The binder covers a surface of strands and loops, with both nonpolar and charged side chains, on a DUF2793 domain-containing protein from Altericroceibacterium, possibly a single domain of it. All structures and binding effects described here are computed, and none is measured.

Target sequence: MARPPITNPAAYVSPMAVAFGDVDNKALTVTAETPLPVSIHAEAATTAALDGTLSEDGSSAAFSATSGRAVWLTLAGEWTGQAKLQRSTDGIIWRDITLAGEPWGQFSRNICEQIITESEGGAYYRLSAEVLSGTIAFRIAQ

Starting 68-residue minibinder: QVSIEVYKLGEDEYKVVLEDKDGKKTEKIVKSHEKILSAAVKLLMENEVDGALPIIQSLEALLQAHFN

This is the structural model for those sequences.
């Protein structure tokens, strides 16, 4: 018999839940409800957002990231292909981003999402894309 | 709503299940609790889940509390 999730504690902390359980008779569901985290003393962004478009395979200019803030990526427009965020510590060697050792920050659709929190500082991000058709409008910001 | 559920199948064996907003489930089985997070990342990316970073951050915190 399928195990029931343990709880859904808040009606509309809605897109996230995680659970542990045994296969047969026990499930622990933990909804990742963040208590409203409204210490708004997040620093103001100190780096101008990077906006642009890609209509063919290529990469954006570098976005200089500040530590302690999430890097947001917006992809918009009518396009097909794949776009991925890359990170560099020197602006010369660019690496695909991984999370827990897995490819991360790669999309074939429009998004407006936080991708990663820069913790080290002194890092750069760029969009690298294969554009099969159309034009990607993008924004990288903190 | 999207959820990640983790089931212990036996010693050193876990099933990680993604349920999407339509109730569709996909899963991966791993042979160590140390692989649970990577399996969840794979599931979220393969299924193009929006808002995946908070889900992974929450799962990471839970795994740390549960196994450490």
């Amino acid at each position: 018999m399928a195990r029931p999730p343990i709880t859904n504690p808040a009606a509309y902390v809605s897109p996230m839940a995680v659970a542990f359980g045994d296969v047969d008779n026990k499930a622990l569901t933990v909804t990742a409800e963040t208590p409203l985290p409204v210490s708004i003393h997040a620093e103001a962004a100190t780096t101008a957002a990077l906006d642009g478009t890609l209509s063919e395979d290529g990469s954006s200019a570098a976005f200089s990231a500040t530590s302690g803030r999430a890097v947001w990526l917006t992809l918009a427009g009518e396009w097909t292909g794949q776009a991925k965020l890359q990170r560099s510590t020197d602006g010369i060697i660019w690496r695909d981003i991984t999370l827990a050792g897995e490819p991360w920050g790669q999309f074939s659709r429009n998004i407006c999402e936080q991708i990663i929190t820069e913790s080290e500082g002194g890092a750069y991000y760029r969009l690298s894309a294969e554009v099969l058709s159309g034009t990607i409008a993008f924004r990288i910001a903190q | 709503q999207v959820s990640i559920e983790v089931y212990k199948l036996g010693e050193d064996e876990y099933k990680v299940v993604l349920e999407d907003k339509d109730g569709k489930k996909t899963e991966k089985i791993v042979k160590s609790h140390e692989k649970i997070l990577s399996a969840a990342v794979k599931l979220l990316m393969e299924n193009e889940v929006d808002g995946a970073l908070p889900i992974i951050q929450s799962l990471e915190a839970l795994l740390q509390a549960h196994f450490n």

Initially, the binder's first strand pairs with the target backbone around A17 to V23, while two helices and their connecting loop reach target L99, W104 and R109. Each round mutates the baseline, the best binder so far.

## Round 1: L53I and L63Y

What do L53I and L63Y do in the second helix? Together they are predicted to impair binding greatly. Binder L53 rests against target W104 and Q114, while L63 has no regular partner. The mutant cannot be placed reliably, and neither mutation can be singled out. The baseline stays.

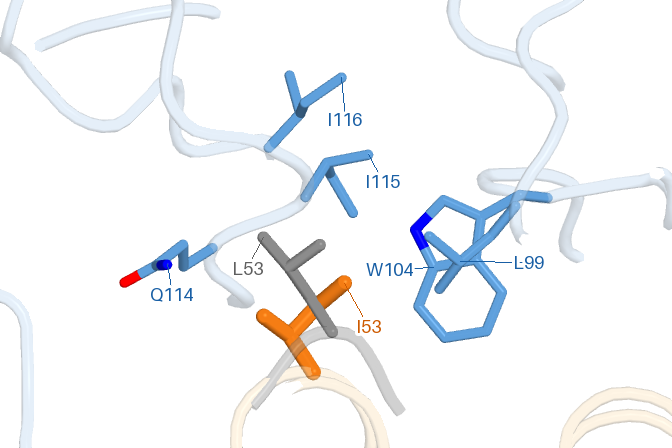
L53I near target L99, W104 and Q114 to I116, with the old side chain gray, the new one orange and target residues blue. In every panel, a dashed line is a polar contact in that particular model; the text goes by what most predictions agree on, which may be fewer bonds.

## Round 2: K8Q and M45Q

How does K8Q in the first strand fare with M45Q in the first helix? The pair comes out ahead in the prediction and is carried forward. Binder position 8 loses its backbone hydrogen bonds to target G21 and V23, only grazing D22. Binder Q45 keeps methionine's contact with target W104, gives up Q106 and hydrogen-bonds to the P103 backbone. As the binder shifts, its L53 trades target W104 for I116. The new hydrogen bond may help, but the credit cannot be divided.

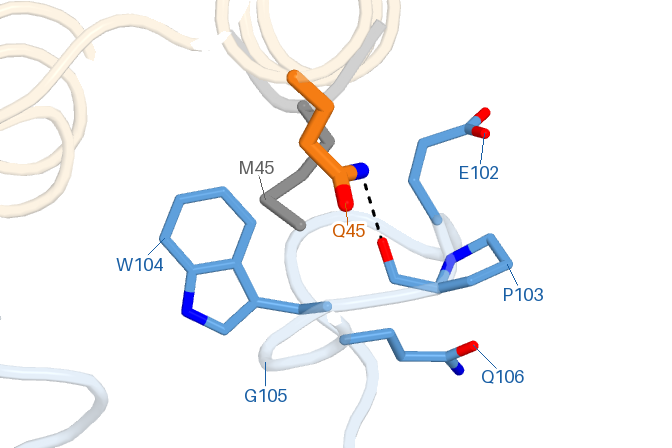
M45Q beside target E102 to Q106.

## Round 3: L37Y

What about L37Y in the first helix? Predicted affinity decreases sharply, so leucine stays. Both side chains touch target A100, but the binder moves, its S38 losing target E102 and its Q45 settling against P103. The larger ring may nudge the helix out of place.

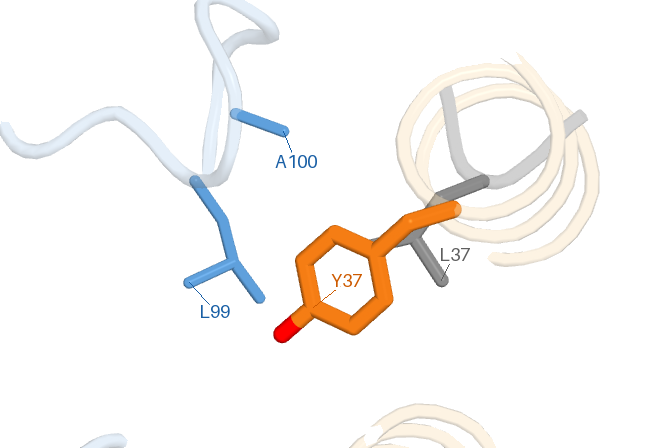
L37Y beside target L99 and A100.

## Round 4: E48W

How does the connecting loop take E48W? The mutant is far inferior by the score and is dropped. Binder E48 lies against target R109, whereas tryptophan leaves the binding arrangement uncertain. An acid plausibly suits that positive neighbor better than a bulky ring does.

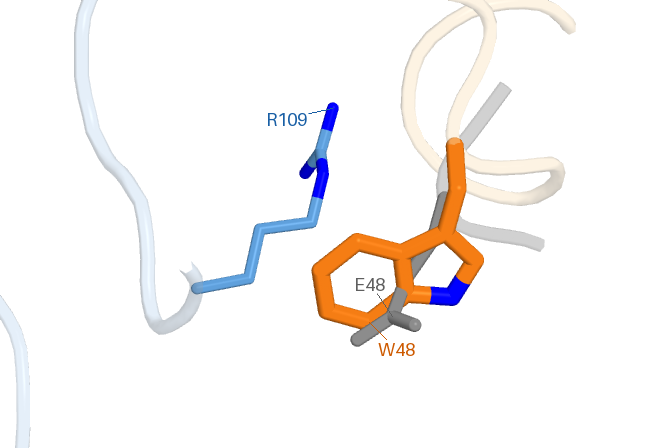
E48W beside target R109.

## Round 5: V6Y

What follows from V6Y in the first strand? Predicted affinity is about unchanged, and valine stays. Binder V6 touches target F20 and forms a backbone hydrogen bond with G21, while tyrosine has no lasting contact in the shifted complex. These contacts may contribute little.

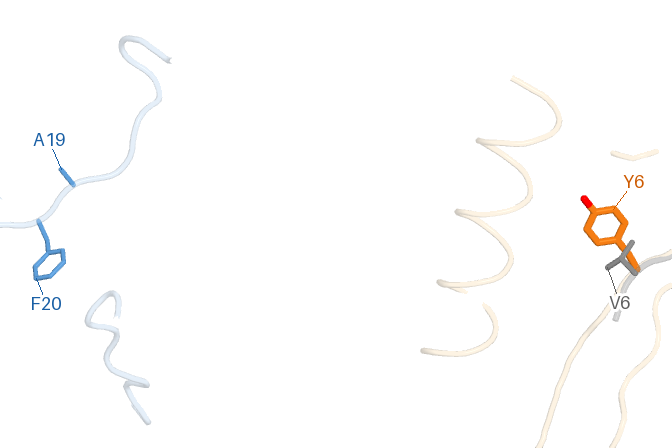
V6Y beside target A19 and F20.

## Round 6: V49I and D50Q

What happens with V49I and D50Q in the loop? The pair falls far behind in the prediction and is discarded. Binder V49 grazes target R109, and binder D50 forms a salt bridge with it while lying near the like-charged E113. Both replacements merely brush target E113. Lost charge or added bulk could be responsible.

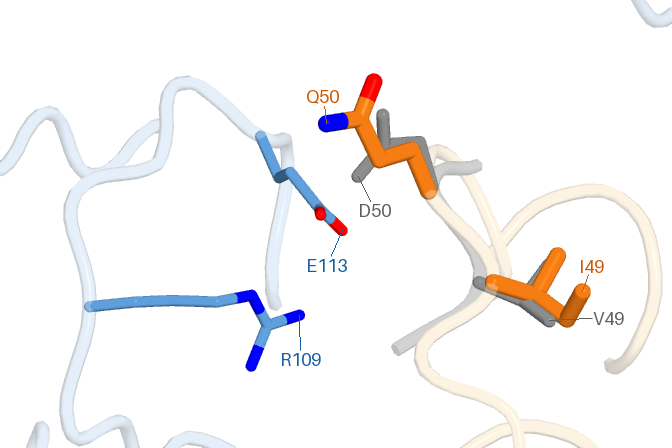
V49I and D50Q beside target R109 and E113.

## Round 7: Q45E

What does Q45E do in the first helix? It is predicted to be harmful, so glutamine remains. The binder shifts, and its E45 still touches target W104 but loses the hydrogen bond to the P103 backbone. Glutamine's amide can donate a hydrogen to a backbone carbonyl and charged glutamate cannot, which probably explains the difference.

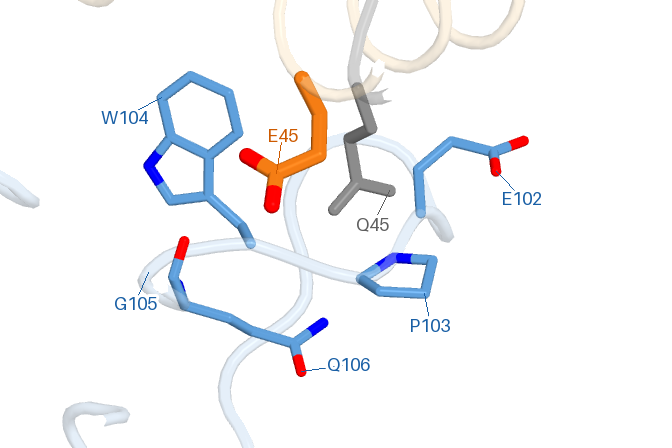
Q45E beside target E102 to Q106.

## Round 8: K42N and L53A

How do K42N and L53A, one in each helix, turn out? Predicted affinity decreases greatly, and neither is kept. Binder K42 lies against target E102, and binder L53 against Q114, I115 and I116. The mutant has no dependable placement. Losing either the positive charge or the nonpolar bulk might account for this.

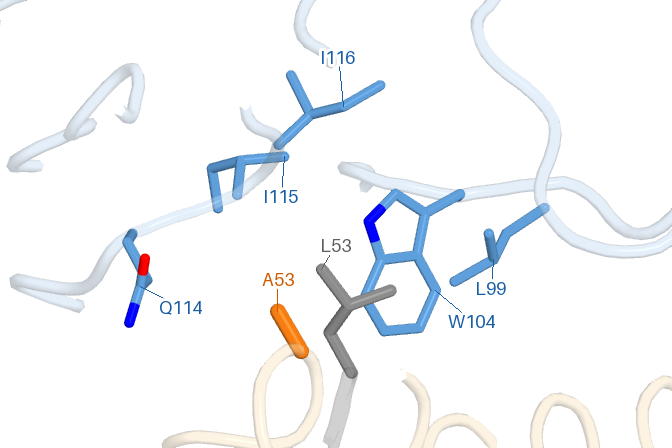
L53A near target L99, W104 and Q114 to I116.

## Round 9: E5Q

What is the effect of E5Q in the first strand? It is predicted to be harmless, with no clear gain, so the baseline stands. Binder E5 only skims target A19, and glutamine has no consistent partner. Charge seems unimportant at this peripheral position.

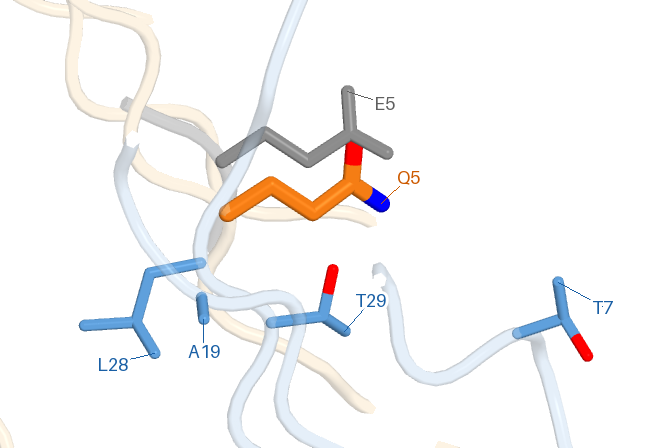
E5Q near target T7, A19, L28 and T29.

## Round 10: L53Y

What does L53Y bring to the second helix? It is predicted to improve binding and joins the baseline. Tyrosine keeps leucine's contacts with target Q114, I115 and I116, adds L99 and W104, and hydrogen-bonds to the T117 backbone. The binder shifts, bringing its L62 against target M16. A long ring with a polar tip appears to suit this largely nonpolar site, which offers a hydrogen-bond partner at its edge.

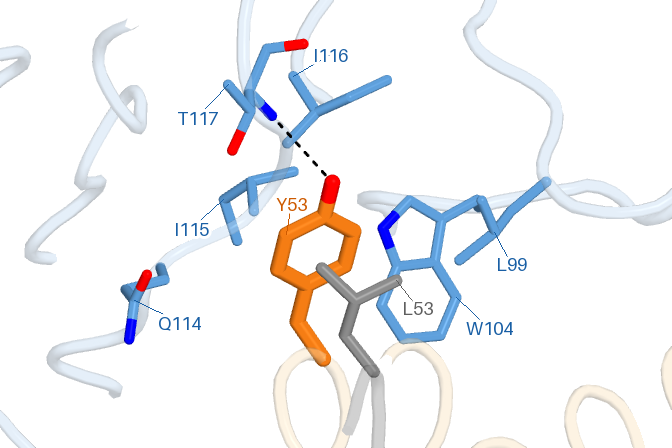
L53Y among target L99, W104 and Q114 to T117.

## Round 11: V41L

How does V41L fare in the first helix? It is superior by the score and is carried forward. Leucine retains valine's contacts with target L99 and W104 but leaves E102. In the adjusted complex, binder Y53 gains a further hydrogen bond to target T117, while binder Y53 and I56 both lose W104. The longer side chain may fill the nonpolar space better and help seat the tyrosine.

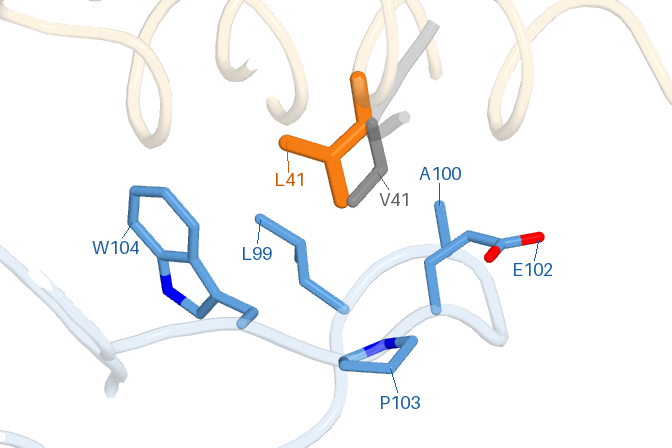
V41L beside target L99, A100 and E102 to W104.

## Round 12: I4W

What comes of I4W in the first strand? It is predicted to impair binding and is set aside. Binder I4 has no persistent contact in the baseline, and tryptophan just brushes target M16 and A17. The binder moves and its Y53 loses the added hydrogen bond to target T117, a cost that seems to outweigh those glancing contacts.

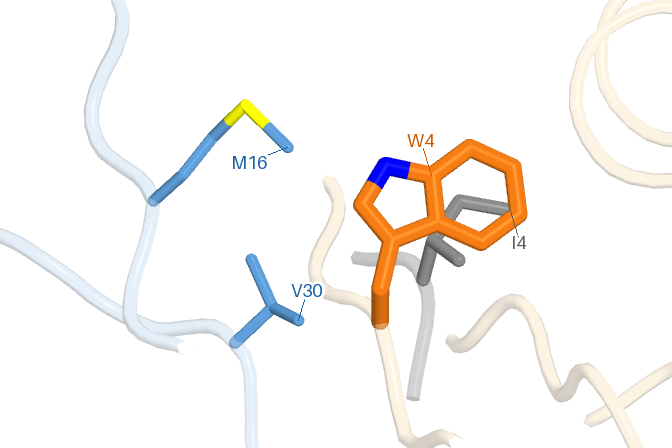
I4W near target M16 and V30.

## Round 13: Y53H

How does the second helix respond to Y53H? Predicted affinity decreases steeply, so tyrosine stays. In the shifted complex, histidine touches only target L99, losing the packing along Q114 to I116 and the hydrogen bonds to T117. Its smaller, more polar ring probably cannot span the site.

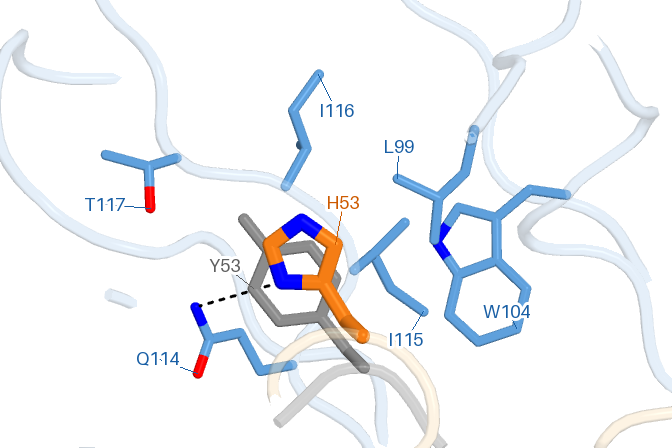
Y53H near target L99, W104 and Q114 to T117.

## Round 14: D50E

What does D50E change in the loop? It comes out about level in the prediction, and aspartate is retained. The binder shifts, and its E50 gives up the salt bridge to target R109, only grazing E113. That bridge therefore looks dispensable, at least while the negative charge remains, and its loss alone may not explain round 6.

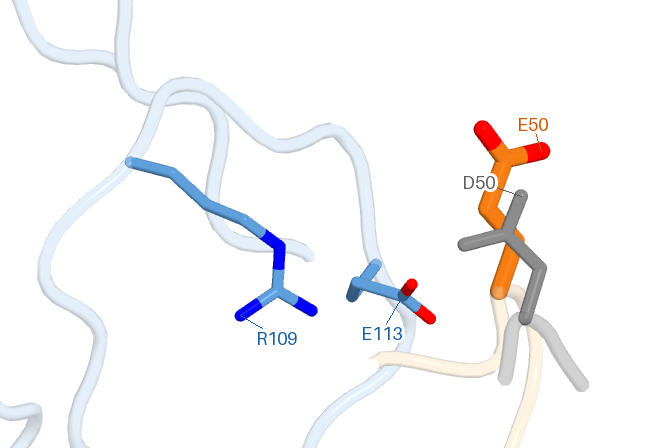
D50E beside target R109 and E113.

## Round 15: Q8K and Y53L

What if Q8K and Y53L restore the starting residues in the first strand and second helix? The pair is inferior by the score, so the baseline holds. Binder Q8 lightly touches target G21, D22 and N25, while lysine finds no stable partner. After a shift, binder L53 contacts target L99, Q114 and I115 but lacks I116 and the T117 hydrogen bonds. This agrees with round 10, although Q8K may also contribute.

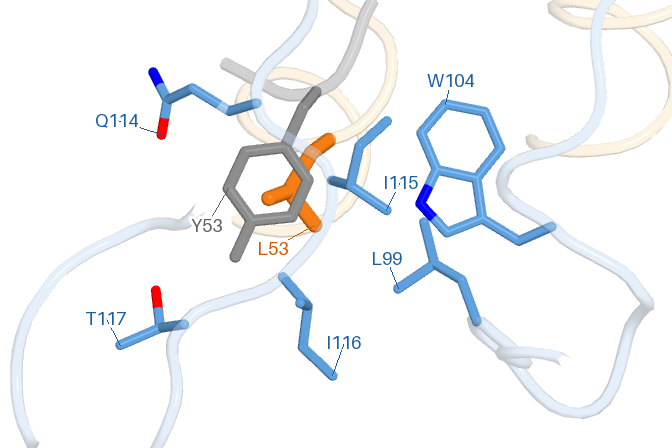
Y53L near target L99, W104 and Q114 to T117.

## Round 16: Y53I

Where does Y53I in the second helix lead? It is predicted to be very harmful and is not kept. The binder shifts, and isoleucine touches target W104 and Q114, losing tyrosine's contacts with L99, I115, I116 and T117. Branching close to the backbone probably gives it less useful reach than tyrosine or leucine.

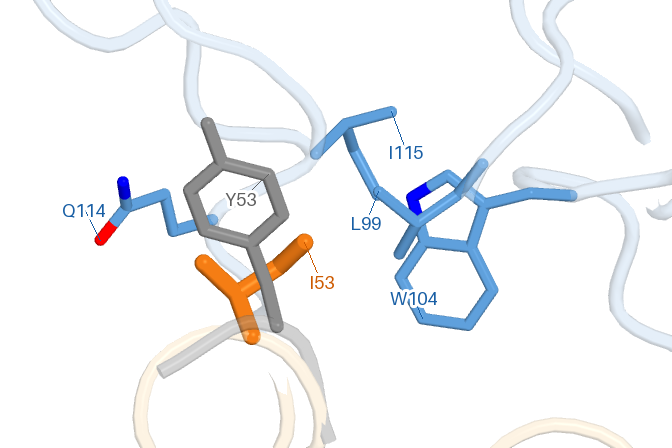
Y53I near target L99, W104, Q114 and I115, with the old binder overlaid on the new pose.

## What the target wants

The best design is the one from round 11, carrying K8Q, V41L, M45Q and L53Y. It comes out far ahead of the start in the prediction, with a confidently modelled interface.

Final sequence: QVSIEVYQLGEDEYKVVLEDKDGKKTEKIVKSHEKILSAALKLLQENEVDGAYPIIQSLEALLQAHFN

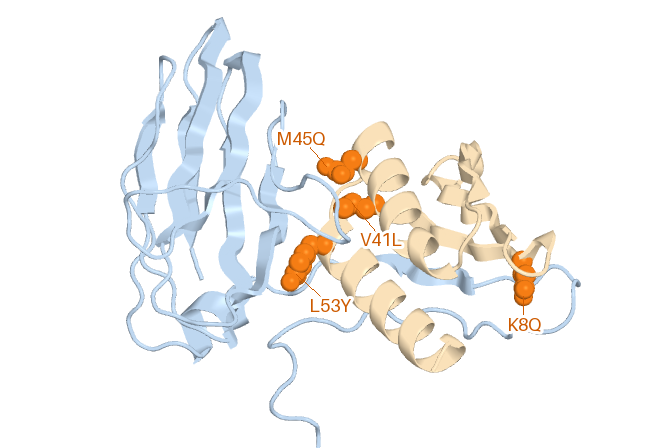
The final complex, with the target pale blue, the binder pale orange and side chains that differ from the start as orange spheres.

The predictions favor an interface carried by the two helices and their loop. At binder position 53 they prefer tyrosine, which packs against target L99 and Q114 to I116 and hydrogen-bonds to T117. They favor leucine at binder 41, against target L99 and W104, and a hydrogen-bond donor such as glutamine at binder 45, facing the P103 backbone.

Around this core, the modelled binder sets L37 against target A100, K42 against E102, and the acidic E48 and D50 beside R109, with glutamate also tolerated at 50. Binder A52 and I56 add packing on target W104 and L99, and binder H66 and F67 cover F20, though these four positions are untested.

The predictions argue against tyrosine at binder 37, tryptophan at 4 or 48, glutamate at 45, and histidine or isoleucine at 53. The substitutions tried at binder strand positions 5 and 6 make little predicted difference.